Designing a nanobody against shikimate kinase

The target is shikimate kinase from Gemmatimonadota: MGGVPCSGKLGRIRRRVTGERVSGPTGSPIVLVGLMAAGKTTVGRILAAGCGLPFIDLDHEIELESGMSATELFACKGESAFRDLEASVSLDLAPRSDVVVAVGGGWMDNSTARQAWPEARIVWLAVSPAVAALRIGSQTASRPLLEGVDAQPVLERLLALRLPAYAEAAYTVDTDLLGAEKTAAEIARLLGLRFSS

The starting nanobody, numbered sequentially along its chain, is: EVQLLESGGGLVQPGGSLRLSCAASGRLSNPDLMAWFRQAPGKERELVSEINMHGNKSYADSVKGRFTISRDNSKNTLYLQMNSLKPEDTAVYYCNAVTRLGNVLFEYWGQGTLVTVSS

Here is the predicted structure of the unmutated complex.
Amino acid sequence: MGGVPCSGKLGRIRRRVTGERVSGPTGSPIVLVGLMAAGKTTVGRILAAGCGLPFIDLDHEIELESGMSATELFACKGESAFRDLEASVSLDLAPRSDVVVAVGGGWMDNSTARQAWPEARIVWLAVSPAVAALRIGSQTASRPLLEGVDAQPVLERLLALRLPAYAEAAYTVDTDLLGAEKTAAEIARLLGLRFSS
Amino acid sequence: EVQLLESGGGLVQPGGSLRLSCAASGRLSNPDLMAWFRQAPGKERELVSEINMHGNKSYADSVKGRFTISRDNSKNTLYLQMNSLKPEDTAVYYCNAVTRLGNVLFEYWGQGTLVTVSS
Repeated sequence: MGGVPCSGKLGRIRRRVTGERVSGPTGSPIVLVGLMAAGKTTVGRILAAGCGLPFIDLDHEIELESGMSATELFACKGESAFRDLEASVSLDLAPRSDVVVAVGGGWMDNSTARQAWPEARIVWLAVSPAVAALRIGSQTASRPLLEGVDAQPVLERLLALRLPAYAEAAYTVDTDLLGAEKTAAEIARLLGLRFSS
Repeated sequence: EVQLLESGGGLVQPGGSLRLSCAASGRLSNPDLMAWFRQAPGKERELVSEINMHGNKSYADSVKGRFTISRDNSKNTLYLQMNSLKPEDTAVYYCNAVTRLGNVLFEYWGQGTLVTVSS
């Protein structure tokens, strides 16, 4: 019954204080990377809860910092503003350790953002473009024009762009056939963490 | 609003050259991908050449060695230099741009420019 959390903090209640949490002892962050629709946020929440660690969704932090959704930020200030915020939010969070972070699909290619956690344990949640397209297809609203809303060919091109960066991750979990709970458990196993759900 | 505006198409004899241009509006400053596609009448659109945000380029086998993709970041303009044109290159050529910001995928297409290779 007493599984120990990843940092030895199993059983600590998720704190209700908004904002900063005191960093625990030493421990590098666990950073989940991968193509959109790989399940990074859902898996990250489950992994963090099972290991007794805080969870951060970097794209959500960008939204909080800017006061805008990604769509609004692009429309108002353009793509480079998003990338700059991605870098600055990553650097602002750099003092934190013992955390699970889900990052956006382009984060691995943002070298300034990556410098935030040089010792990060990076886990690539691999998803095939076909499976990712099916997952995205259930979330159709408000996209700029996609012909026929078939995302698979675009995802194949994006994966080819990002594959060299994702392949730098020390750990990979193929998510095509796993649910979020099994994926989180596999990450914990690969990282040698105690995990309870 | 993002717009991609192609130009440079026209009629050229076999063996000739054309240079296509695609001007992107200011909100797209460094998209993840920019590309040229082409579509001959009655055929599926096919990828001709692509340049990514890191400057890496790729080409369809049918155009390799004859076509060169390039990008001028100061003008936010994508180019396709087409040399040694063949009748098989006759198509409408489309500019394409892709970027992902947060959980949102953005893809944009130009209206196309016609290239006809014929005597």

None of these binders has been made or tested, so every structure and outcome here is a computed prediction.

Next to the starting design, the Tyr108Leu variant is predicted to bind the target better. Tyr108, at the end of the binder's CDR3 loop, rests against the target's Phe74, whereas the smaller leucine finds no lasting partner. The contacts do not explain the gain, but this variant becomes the running best.

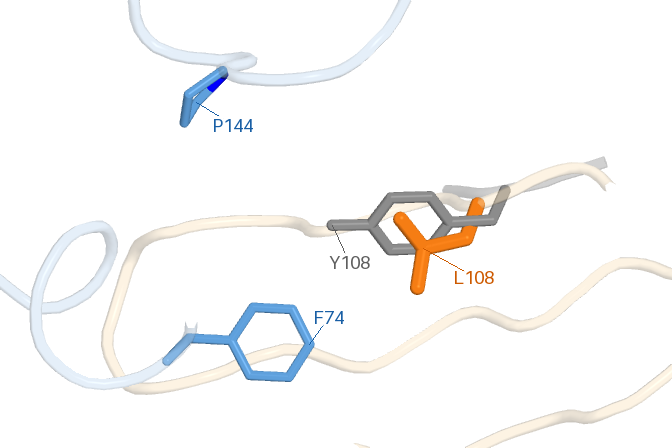
Tyr108Leu, with the old side chain in gray, the new one in orange, and the target's Phe74 and Pro144 in blue. In every panel, a dashed line is a polar contact in that particular model; the text follows the consensus of the predictions, so the two can differ.

Put simply, Leu105Gly is expected to make the binder stick more tightly. This CDR3 leucine touches the target's Met36, Leu146 and Val154, while glycine only grazes Met36. Nearby, however, the binder's Arg100 gains contact with target Leu158, and the binder's Asn103 forms a hydrogen bond to target Asp59. A small, flexible residue may let the rest of the loop settle better. The substitution is kept.

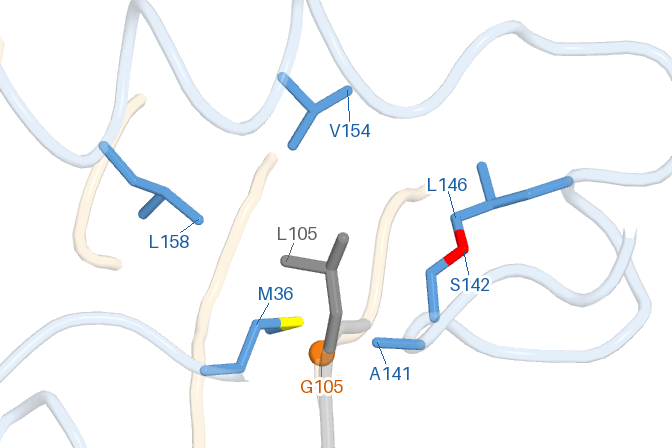
Leu105Gly beside the target's Met36, Leu146 and Val154.

For Thr99Asn, the predicted result is a large loss of binding relative to the running best. Thr99, in CDR3, hydrogen bonds to the target's Glu79 and Arg83. With asparagine, the binder cannot be placed reliably on the target, so there are no new contacts to read. The longer amide may fit poorly where the hydroxyl sits, and threonine stays.

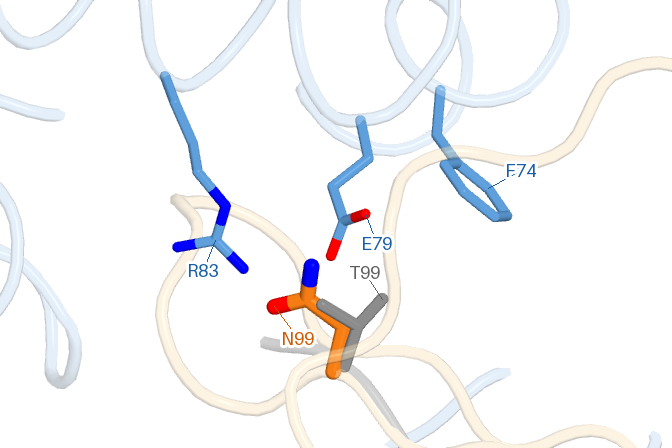
Thr99Asn laid onto the earlier design's pose, with the target's Phe74, Glu79 and Arg83.

The Thr99Ser variant's modelled binding is far weaker than that of the running best. Serine retains a hydroxyl, yet it loses the bonds to the target's Glu79 and Arg83 and lies against Phe74 instead. The binder's His54 also loses its hydrogen bond to target Asp109, while binder Arg27 picks up target Cys76. Changes this widespread suggest that the binder shifts, perhaps because threonine's methyl group helps hold this version of the loop in place. Serine is dropped.

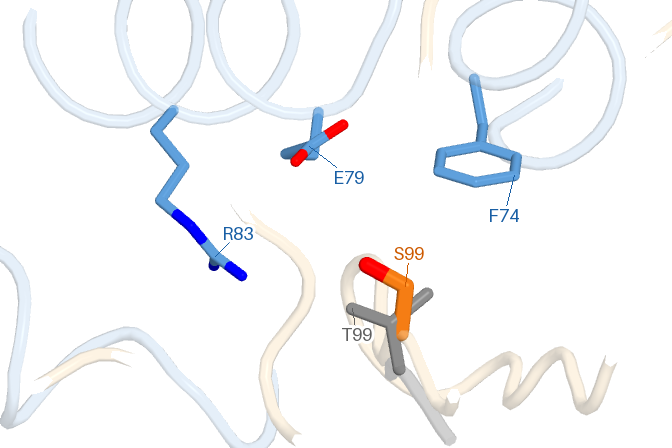
Thr99Ser among the target's Phe74, Glu79 and Arg83.

Next to the running best, the Asn52Ser variant is predicted to bind worse. Asn52, in CDR2, leans on Leu161 in a target helix, and the shorter serine hardly reaches it. A new hydrogen bond from the backbone of binder Arg100 to target Arg83 apparently does not make up for the looser fit, so asparagine remains.

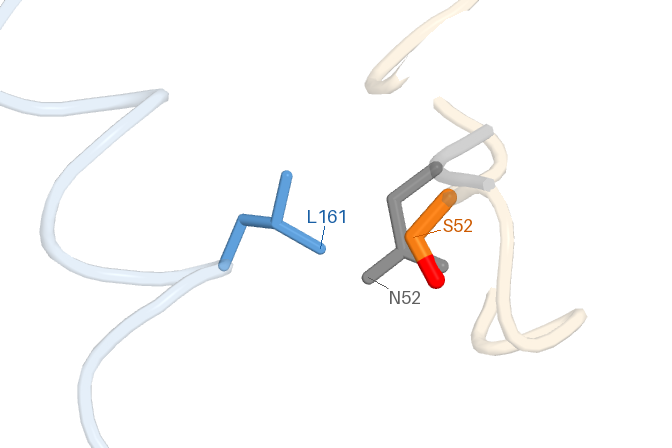
Asn52Ser next to the target's Leu161.

In short, Asp32Gly makes the binder stick far less tightly in the prediction. Asp32, in CDR1, forms salt bridges with the target's Arg83 and Arg162 and sits against Leu158 and Leu161. The glycine variant yields no trustworthy bound structure. Losing a negative charge between two arginines is a likely cause, though a floppier loop could contribute. Aspartate stays.

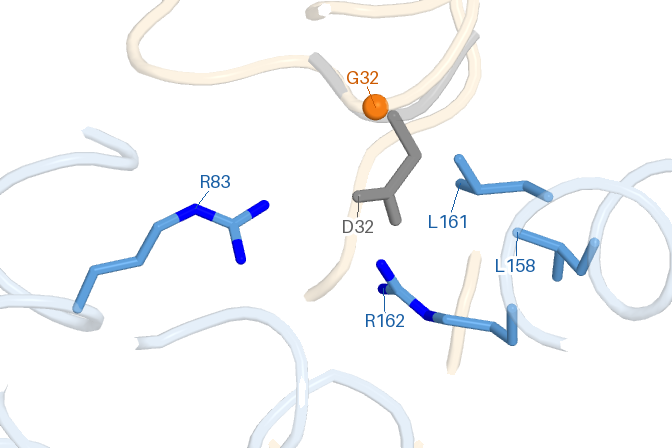
Asp32Gly laid onto the earlier design's pose, with the target's Arg83, Leu158, Leu161 and Arg162.

For Arg100Glu, the computed result is a large gain in binding over the running best. This CDR3 arginine touches the target's Met36 and Leu158, but it also brings a positive charge close to target Lys40. Glutamate keeps both contacts and forms a salt bridge with target Arg162. It also hydrogen bonds to the backbone of Met36, meets the target's Gly105, and bonds through its own backbone to target Arg83. Elsewhere, the binder's Phe106 reaches target Leu145. Reversing the charge plausibly turns repulsion into attraction in a positive patch, and the substitution is carried forward.

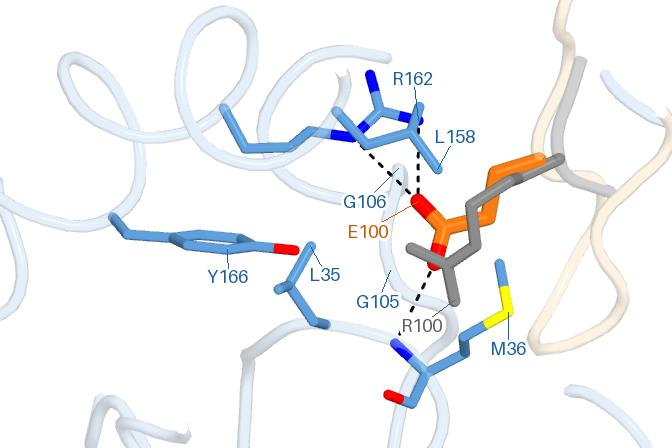
Arg100Glu with the target's Met36, Gly105, Leu158 and Arg162.

When Thr99Ser is tried with Glu100 in the binder, predicted binding is on par with that of the running best. Serine holds the hydrogen bond to target Glu79 and loses the one to Arg83. The same substitution is very costly beside Arg100, so the neighboring glutamate may anchor the loop well enough to make Thr99 less important. With nothing gained, threonine stays.

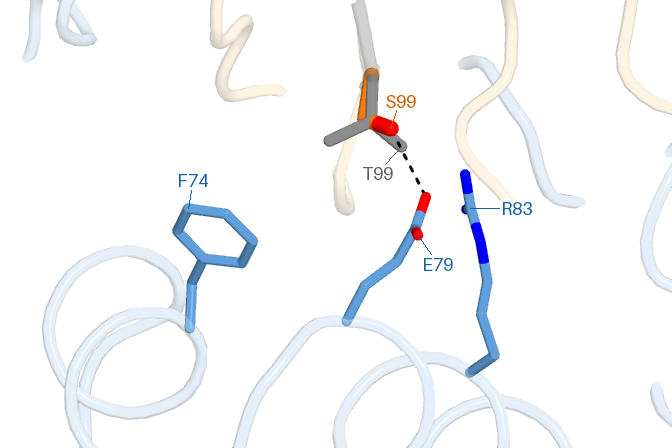
Thr99Ser shown with the target's Phe74, Glu79 and Arg83.

Next to the running best, the Glu100Val variant is expected to bind about equally well. Valine still touches the target's Met36 and Leu158 and keeps the backbone bond to Arg83, but it gives up the Arg162 salt bridge and the hydrogen bond to Met36. That a neutral residue does as well suggests that much of the Arg100Glu gain comes from removing arginine. Glutamate is retained.

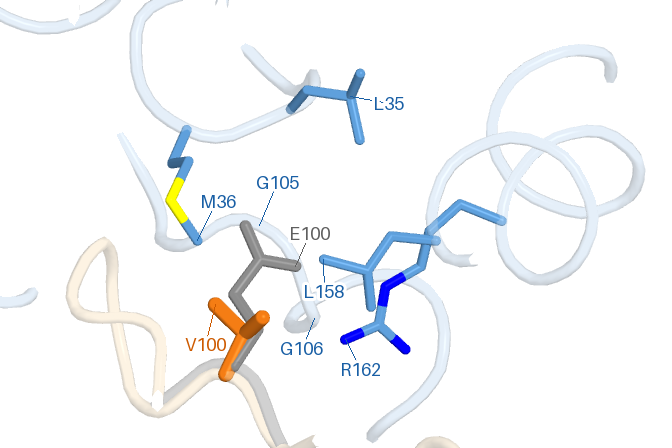
Glu100Val with the target's Met36, Gly105, Leu158 and Arg162.

Put simply, Val98Pro is predicted to loosen the binder's hold greatly. Val98, in CDR3, nestles against the target's hydrophobic Val154 and Leu158, whereas proline meets Arg157. CDR1 suffers too: Ser29 and Asn30 lose their backbone hydrogen bonds to target Glu79, and binder Asp32 leaves Leu158 and ends up near the like charge of Glu79. Proline's rigid ring probably distorts CDR3 and displaces its neighbor. Valine stays.

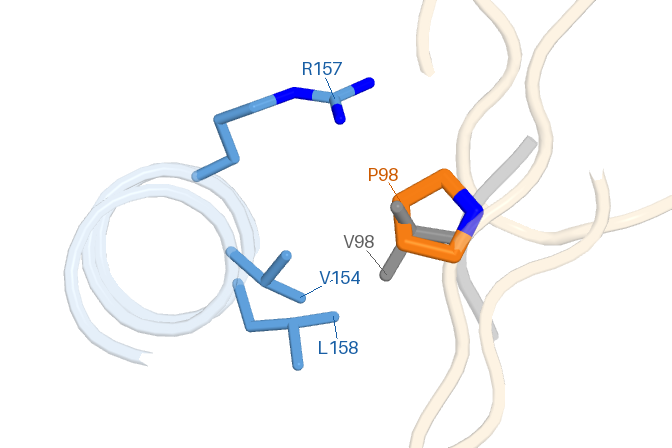
Val98Pro against the target's Val154, Arg157 and Leu158.

For Val104Ser, the modelled result is parity with the running best. This CDR3 valine contacts the target's Ala70, while serine only brushes Ala70 and Met36. That small hydrophobic contact seems to contribute little, and the running best is unchanged.

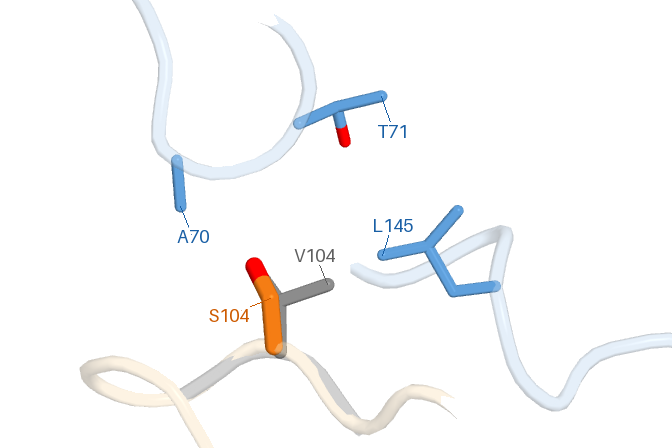
Val104Ser near the target's Ala70, Thr71 and Leu145.

The Leu108Trp variant's computed binding is on par with that of the running best. Leucine scarcely reaches target Phe74, and tryptophan restores an aromatic contact there. Other contacts are traded: binder Arg27 swaps a contact with target Ala75 for Cys76 and Lys77, for example, and binder Glu100 loses target Leu158. The changes may cancel out, and leucine is kept.

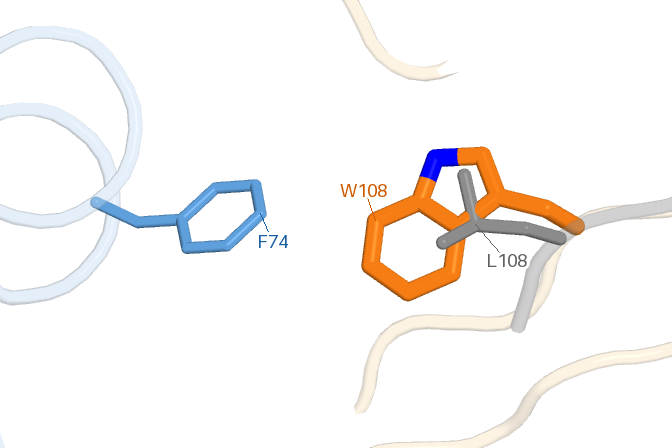
Leu108Trp beside the target's Phe74.

Next to the running best, the Phe106Trp variant is predicted to bind about as well. Phe106, in CDR3, lies against the target's Thr71, Phe74 and Leu145. Tryptophan keeps the first two, while the binder's Val104 moves from target Ala70 to Pro144. The larger ring brings no evident benefit and is not adopted.

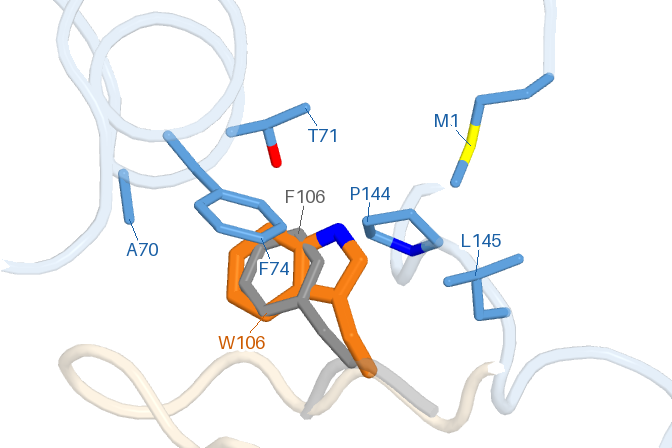
Phe106Trp with the target's Ala70, Thr71, Phe74, Pro144 and Leu145.

In short, Phe106Met is expected to leave the binder sticking much as before. Of the ring's target partners, methionine keeps only Phe74, and binder Glu100 loses its hydrogen bond to target Met36. An aromatic ring appears optional here, though phenylalanine stays.

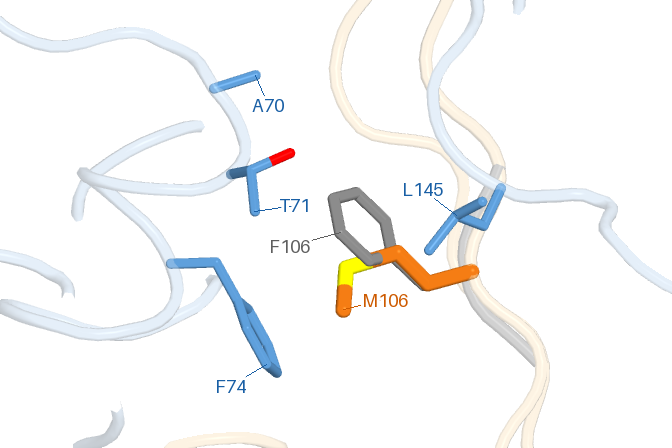
Phe106Met with the target's Thr71, Phe74 and Leu145.

For Thr99Val, the predicted result is binding level with the running best. Valine has threonine's branched shape without its hydroxyl, so it touches target Glu79 but forms no hydrogen bond to it or to Arg83. This supports the idea that those bonds are dispensable once the binder carries Glu100. Threonine is retained.

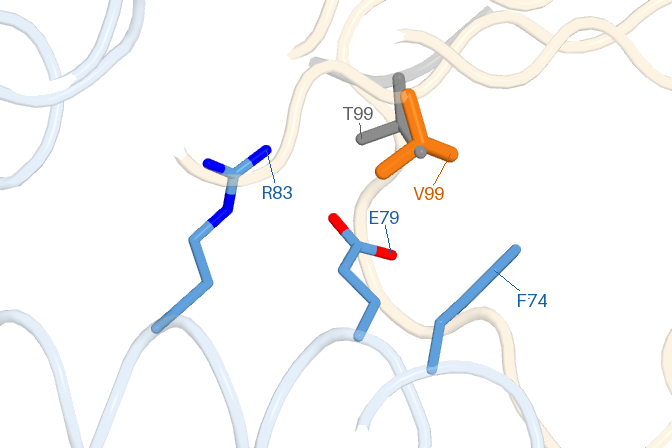
Thr99Val among the target's Phe74, Glu79 and Arg83.

The Phe106Arg variant's modelled binding is comparable to that of the running best. Arginine maintains contact with target Phe74 but loses Thr71 and Leu145. Hydrogen bonds from binder Thr99 to target Arg83 and from binder Glu100 to target Met36 also disappear. Every residue tried at this position reaches Phe74, which may be all it needs to do. The substitution is not kept.

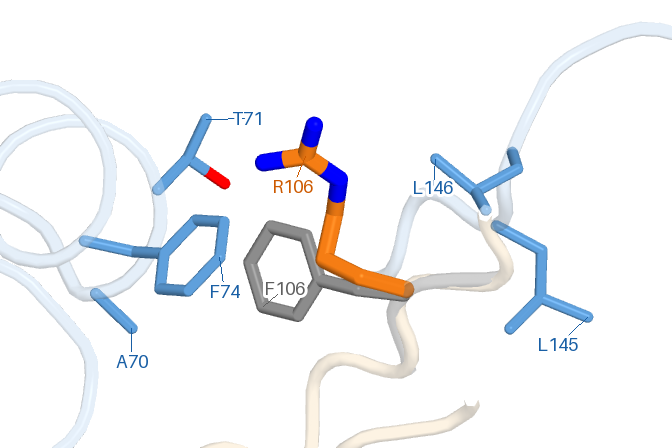
Phe106Arg with the target's Thr71, Phe74, Leu145 and Leu146.

Next to the running best, the Ser29Asn variant is predicted to bind about equally well. Ser29, in CDR1, hydrogen bonds to target Glu79 through both backbone and side chain. Asparagine preserves the backbone bond and turns its side chain to bond with target Ser80. One polar partner seems as good as the other, and serine stays.

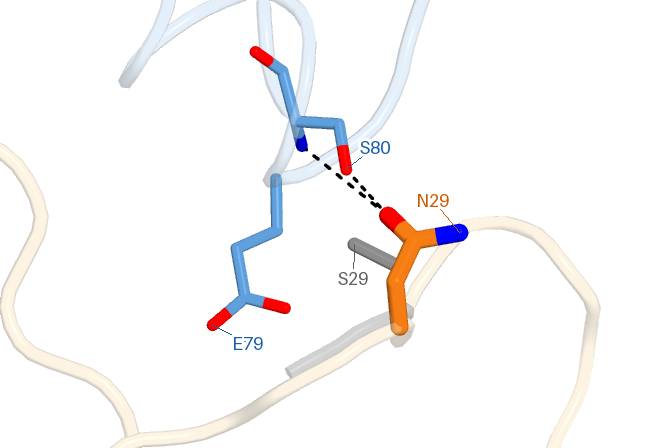
Ser29Asn beside the target's Glu79 and Ser80.

The best design overall combines Tyr108Leu, Leu105Gly and Arg100Glu, and is predicted to bind far better than the start: EVQLLESGGGLVQPGGSLRLSCAASGRLSNPDLMAWFRQAPGKERELVSEINMHGNKSYADSVKGRFTISRDNSKNTLYLQMNSLKPEDTAVYYCNAVTELGNVGFELWGQGTLVTVSS

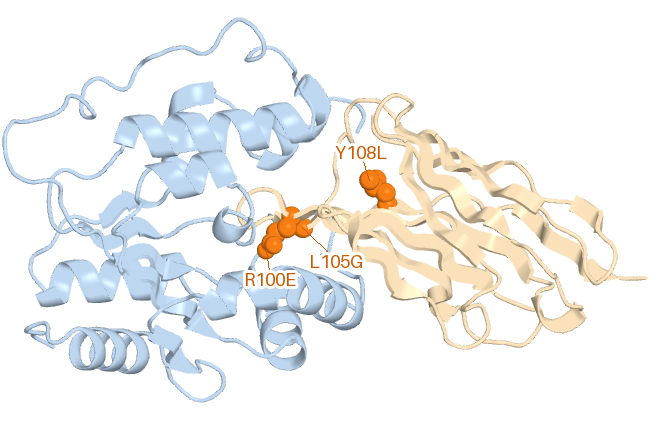
The final complex, with the target in pale blue, the binder in pale orange, and the side chains that differ from the start as orange spheres.

The predictions favor a binder that answers this target's positive charges and covers the hydrophobic helix surface beside them. Binder Asp32 pairs with the target's Arg83 and Arg162, while binder Glu50 and Glu107, neither of them varied, pair with target Arg157. Valine suits binder position 98, against the target's Val154 and Leu158, and asparagine at 52 has the reach to meet target Leu161. In CDR3, the favored choices are glutamate or valine at 100, glycine at 105, and leucine or tryptophan at 108. Threonine is the safest residue at 99, although serine and valine are tolerated beside Glu100. Binder positions 29, 104 and 106 leave room for variation.

The predictions argue against arginine at binder position 100, glycine at 32, proline at 98 and serine at 52, and against asparagine or serine at 99 while Arg100 is present. They also caution against chasing contacts for their own sake, since the favored substitutions at 105 and 108 both give up direct contact with the target.